# Substitutions in a nanobody against a Nocardioides immunity protein

The target is a contact-dependent growth inhibition system immunity protein from Nocardioides: MLEDRYPALWHFLGAYLHQDWRDQYSSPQEALLDLLDGDPEEAPALIDEIDDLTTSASTEELDDLIVELGSFYRPSRDGRDAREWLNELRGLTANAIRASSRGEGRERN

The starting nanobody, numbered sequentially like the target: QVQLQESGGGSVQAGGSLTLSCAASGYPLPIVSIGWFRQAPGKENEGVAAIIYGLGIATYADSVKGRFTISRDNAKDTVYLRMNSLKPEDTAIYYCASRLRRPNRGGREQYWGQGTQVTVSS

Computed backbone of the complex, before any changes:
């Protein structure tokens, strides 16, 4: 099952890019940051899973795999290359890790 | 409940600039993010930009990247949208929206302002 191999992606894509996500978020990037603000411990897994997914599939396969992982957002609908889109999310996740560790991060206690 | 008051809308010629403000008050839960959406006549609502309070990171729709900047005044609960290089296509009612911290993952409490008109003439 894809969700067994990609549990963090499945959580983000399925729970945050749900059927009505456009009513909550101005962009998929905002939805990702919402996840990372609330669950910063998922960030390393997201990076690893994006790396694994993008090295294991073609760009055309990636567009469909994003939807199979539960997303109601499809990058090709916005004219976005799915590989480029996933790498943008990877970069944003890395940014969120750095932001959390520089004193703008959440107090965990 | 959150009260959101937008201000700063108006009319401007193409190439001009405007800055919108969204003042937030009255929240029963901490604010997680404030974002801007817009709706042009005959079009669906469109996301524009957002800022996540805890991370301090901003995001933008592709159509406004490089032209719009969202920022937050940490001393006030006010978020700004600086709009430069405005185009007639940016003409819309602009709404700010806030999302509040939820006790679990799932649905969000989300509050909307009343909107402010931005008109860009050629």

Nothing here is measured; every structure and outcome is a prediction.

1. What does L55→F do to predicted affinity? Binder L55, in CDR2, rests against target L33, D37 and A96. Affinity rises sharply, and this variant becomes the reference, the design to beat. Phenylalanine keeps those contacts and adds target L36 and A99. Its broad ring probably covers this largely nonpolar patch between helices more fully.

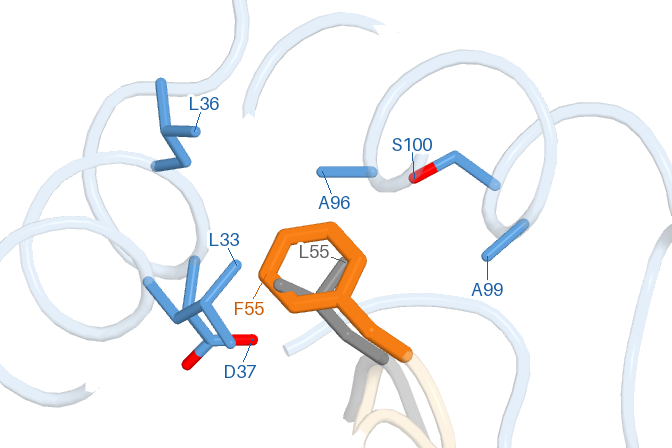
L55→F beside target L33, L36, D37, A96 and A99, with the old side chain gray, the new one orange and target residues blue. These views use one predicted model apiece and draw its polar contacts as dashes; a bond that most other predictions lack is treated as absent in the text.

2. Would the binder be expected to bind better or worse after F55→Y? F55 lies across the patch just described. Worse, apparently. Tyrosine touches the same residues and adds hydrogen bonds to the target backbone at L36 and D37. Those bonds may not repay the cost of stripping water from its hydroxyl.

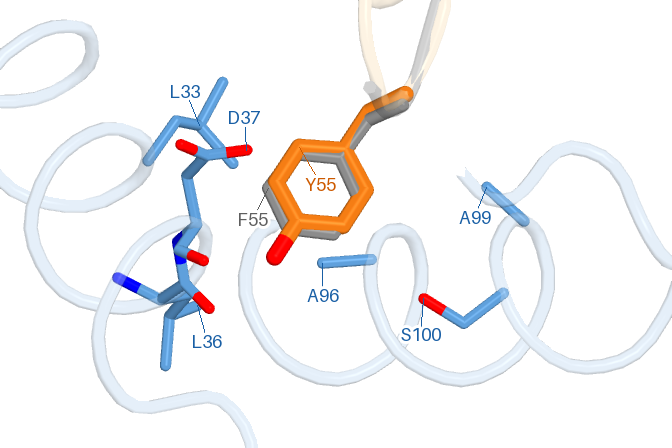
F55→Y beside target L33, L36, D37, A96 and A99.

3. Does S33→D + I52→L + R99→F leave predicted affinity intact? Binder S33 in CDR1 grazes target E30, I52 in CDR2 meets target L33, and R99 in CDR3 lies against target Y25 and pairs with D34. No, affinity drops steeply, and no reliable binding arrangement emerges. Adding an acid and removing a positive charge near an acidic helix could both hurt, though their effects cannot be separated.

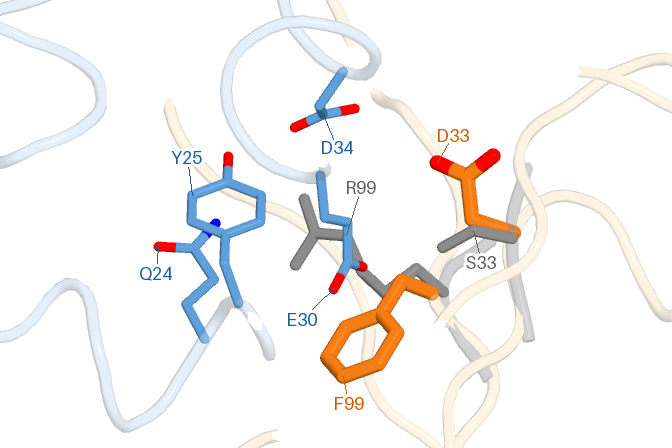
R99→F and S33→D overlaid on the reference pose, near target Y25, E30 and D34.

4. Rank Q110→L against the reference: which is predicted to bind more strongly? Q110, in CDR3, hydrogen-bonds to the backbone of target Q24. The variant appears stronger and becomes the reference. Leucine nestles against Q24, while binder R99 loses its salt bridge to target D34. Nonpolar contact may be worth more here than a hydrogen bond that water could also supply.

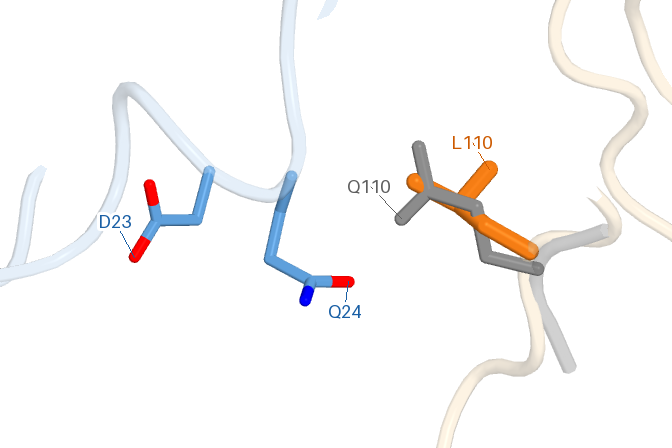
Q110→L beside target D23 and Q24.

5. Would you expect F55→V + R99→K + L110→M to destabilise the complex? F55 covers the nonpolar patch, L110 meets target Q24, and R99 engages target Q24, Y25 and E30. Yes, it is likely destabilised, and badly. Lysine keeps arginine's partners, but valine reaches only target A96 and A99, and methionine merely brushes D23 and Q24. Lost packing is a plausible cause.

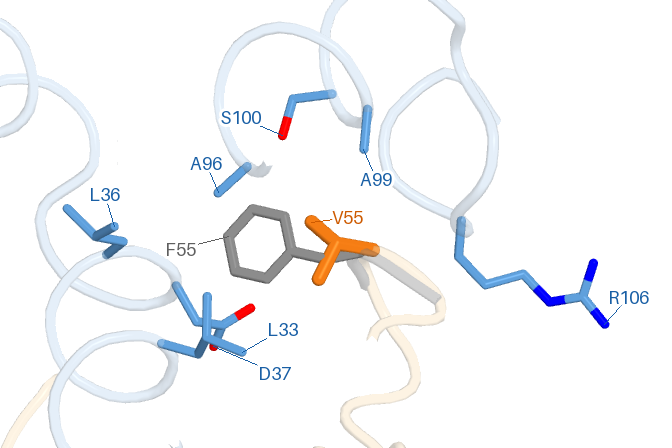
F55→V beside target L33, L36, D37, A96 and A99.

6. What does G54→K + I57→L + R105→N do to predicted affinity? In CDR2, G54 skims target D37 and I57 touches target L33 and N95; in CDR3, R105 grazes target D39. It changes little, so the reference stays. Lysine lies against D37 and hydrogen-bonds to its backbone, leucine adds target A96, and asparagine makes no lasting contact. The extra contacts bring no evident net gain.

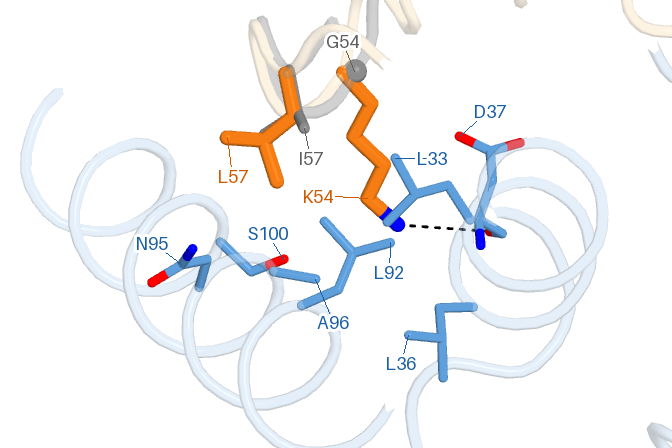
I57→L and G54→K near target L33, D37, N95 and A96.

7. Would predicted binding be better or worse after L110→Y? L110 sits against target Q24. Worse. Tyrosine also sits against Q24, and binder I52 gains contact with target E30, so the contacts do not explain the decline. A compact aliphatic side chain may simply fit better.

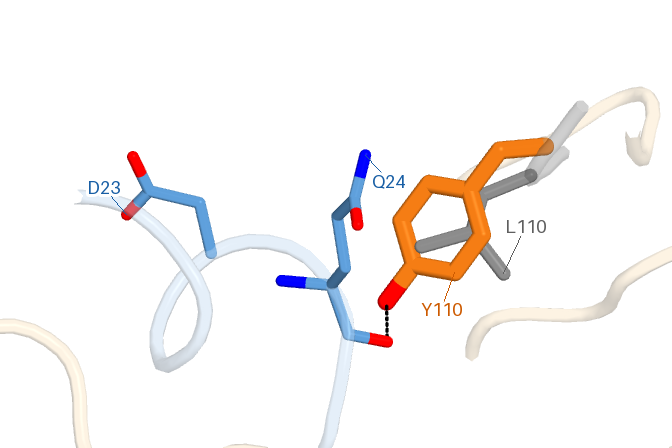
L110→Y beside target D23 and Q24.

8. Does I52→V + Y53→S + F55→H leave predicted affinity intact? Within CDR2, I52 touches target L33, Y53 has no consistent partner, and F55 spans the nonpolar patch. No, affinity falls a long way, and the binder's placement becomes uncertain. A smaller, more polar ring at 55 is a reasonable suspect, but the other substitutions may contribute.

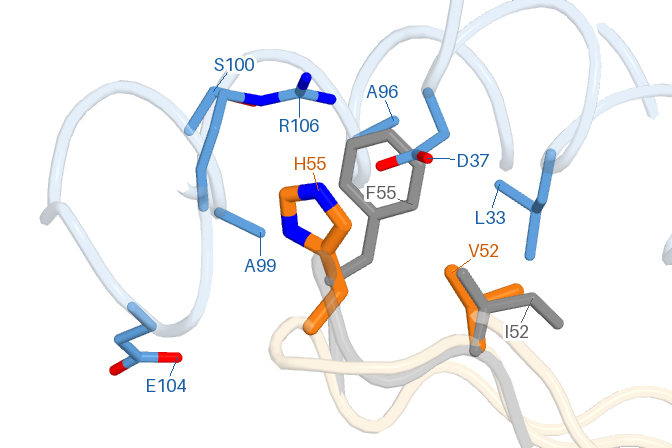
F55→H and I52→V overlaid on the reference pose, near target L33, D37, A96 and A99.

9. Which is predicted to bind more strongly, I52→L + T59→G + R99→K or the reference? I52 touches target L33, T59 in CDR2 touches target Q29, and R99 engages target Q24, Y25 and E30. The reference, by far; the variant finds no convincing position. Glycine removes a contacting side chain and may loosen CDR2, although no single substitution can be blamed.

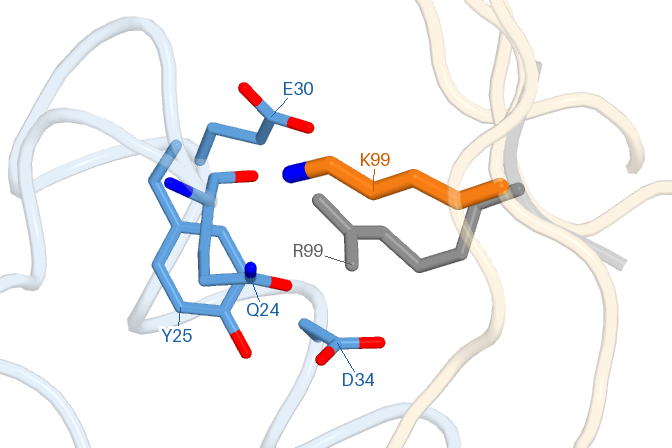
R99→K overlaid on the reference pose, near target Q24, Y25 and E30.

10. Would you expect R105→N alone to destabilise the complex? R105 only grazes target D39. No, stability likely stays about the same, and the reference is kept. Asparagine makes no lasting contact, which suggests that arginine contributes little in this design.

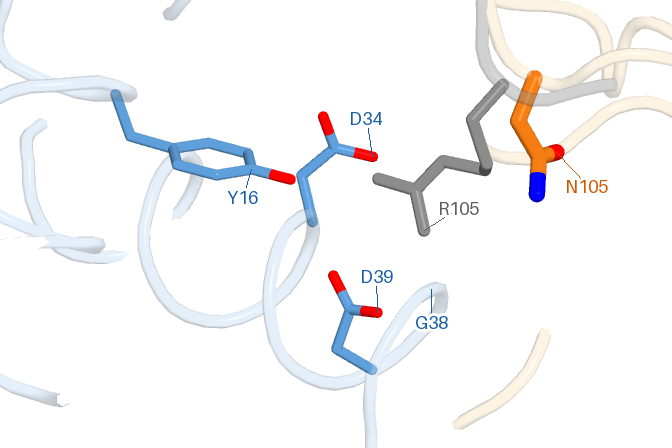
R105→N near target Y16, D34 and D39.

11. What does I57→L + T59→H + L110→Y do to predicted affinity? I57 touches target L33 and N95, T59 meets target Q29, and L110 meets target Q24. It reduces affinity greatly, leaving no dependable model of the complex. L110→Y is already unfavorable alone, while I57→L is tolerated in variant 6. Histidine may add to the damage by crowding the helix around target Q29.

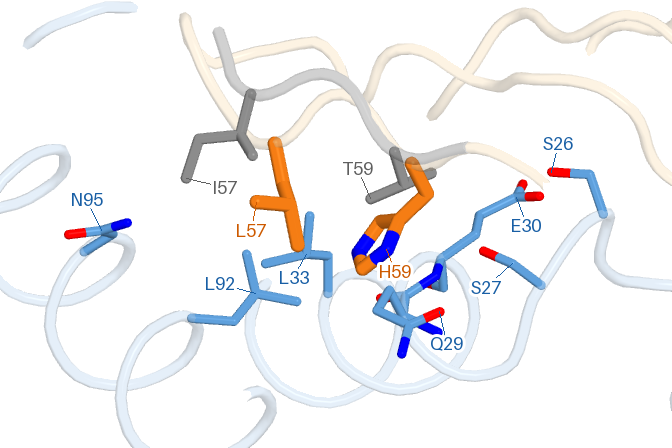
T59→H and I57→L overlaid on the reference pose, near target Q29, E30, L33 and N95.

12. Would the binder be expected to bind better or worse after I52→Y + G54→K + R108→M? I52 touches target L33, G54 skims target D37, and R108 in CDR3 forms a salt bridge with target D34. Much worse. Tyrosine spreads over target E30, L33 and D34, lysine touches D37, and methionine scarcely reaches D34. Covering acidic groups with a bulky ring while removing a charge partner may be costly.

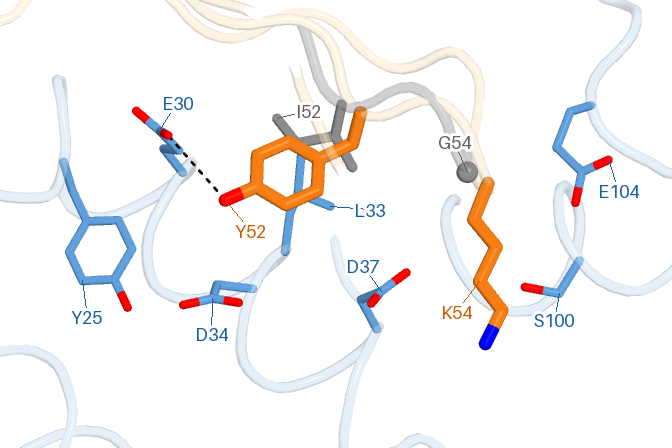
I52→Y and G54→K near target E30, L33, D34 and D37.

13. Does I52→N + G54→K + G56→N leave predicted affinity intact? I52 touches target L33, G54 skims target D37, and G56 has no regular partner. Affinity actually increases, making this the reference. N52 keeps L33 and hydrogen-bonds to D37, K54 bonds to D37's backbone, and N56 makes no lasting contact. Binder T59 gains target E30 and L33, while R108 loses its salt bridge. Polar partners around D37 may help, but the credit belongs to the set.

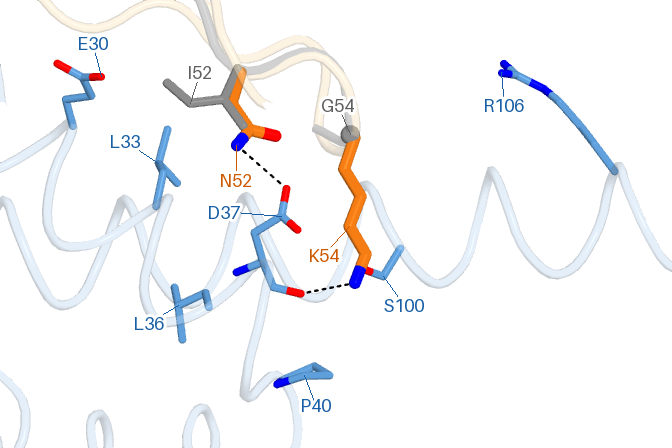
G54→K and I52→N near target L33, L36 and D37.

14. Rank R99→Y + R101→Y + R105→N against the reference: which is predicted to bind more strongly? In CDR3, R99 engages target Q24, Y25 and E30, R101 pairs with target D37, and R105 now hydrogen-bonds to target Y16. The reference, by a wide margin. Y99 holds only Q24, Y101 and N105 make no lasting contacts, and binder L110 loses Q24. Although R108 regains target D34, removing so much positive charge probably suits this acidic surface poorly.

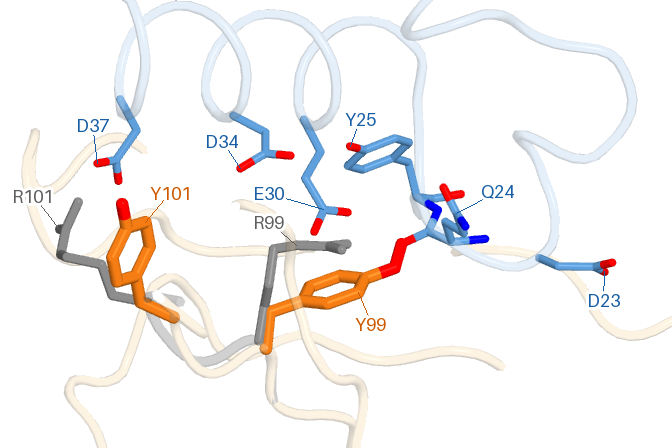
R99→Y and R101→Y near target Q24, Y25, E30 and D37.

15. Would you expect K54→N to destabilise the complex? K54 lies against target D37 and hydrogen-bonds to its backbone. No, stability is likely similar, and K54 is retained. Asparagine also touches and hydrogen-bonds to D37, while binder N52 loses its own bond there. Neither that bond nor a positive charge at 54 seems essential.

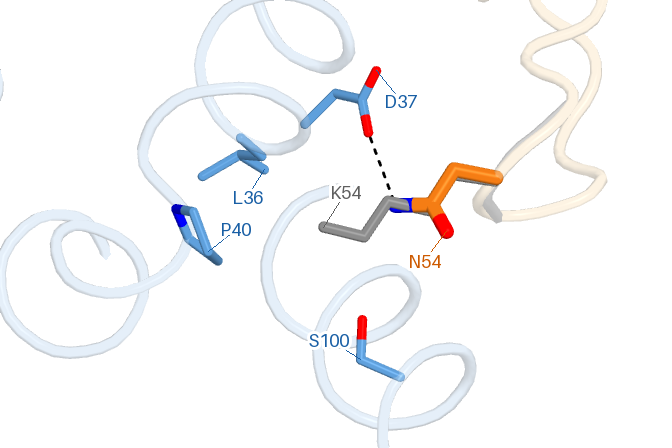
K54→N beside target L36, D37 and P40.

16. What does F55→L do to predicted affinity in the current reference? F55 still touches target L33, L36, D37, A96 and A99. It reduces affinity. Leucine reaches only the alanines, and binder N52 and K54 lose their hydrogen bonds to D37. New salt bridges from binder R108 to target D34 and D37 do not compensate. The ring may both fill the patch and hold its neighbors in place.

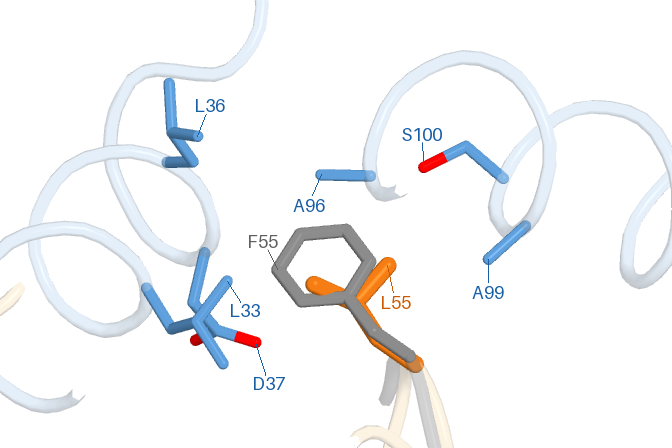
F55→L beside target L33, L36, D37, A96 and A99.

The best design is variant 13, which carries I52→N + G54→K + L55→F + G56→N + Q110→L and is predicted to bind far better than the start: QVQLQESGGGSVQAGGSLTLSCAASGYPLPIVSIGWFRQAPGKENEGVAAINYKFNIATYADSVKGRFTISRDNAKDTVYLRMNSLKPEDTAIYYCASRLRRPNRGGRELYWGQGTQVTVSS

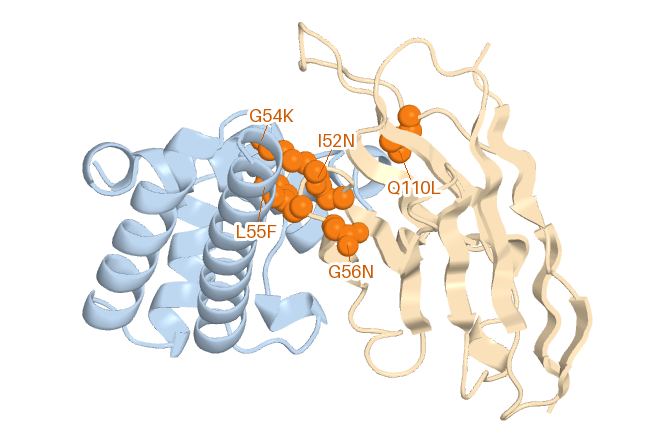
The final complex, with the target pale blue, the binder pale orange and side chains that differ from the start as orange spheres.

So what does this target want? Above all, the predictions favor phenylalanine at binder position 55, spanning target L33, L36, A96 and A99; both leucine and tyrosine do worse. At binder 110, they favor leucine over glutamine or tyrosine against target Q24. Hydrogen-bonding side chains at binder 52 and 54 appear to suit target D37, though their benefit appears only as a group with N56, and either lysine or asparagine serves at 54.

The predictions also favor keeping binder R99 and R101 opposite target E30 and D37, and T59 against the helix bearing target Q29, although these are only ever changed in combinations. Binder F37 on target Y25 and S26, and the framework salt bridges from D62 and K65 to target R80 and E88, are modelled but untested. They argue against shrinking the side chain at 55 or making it polar and, more tentatively, against a bulky ring at 52 or stripping CDR3 of positive charge.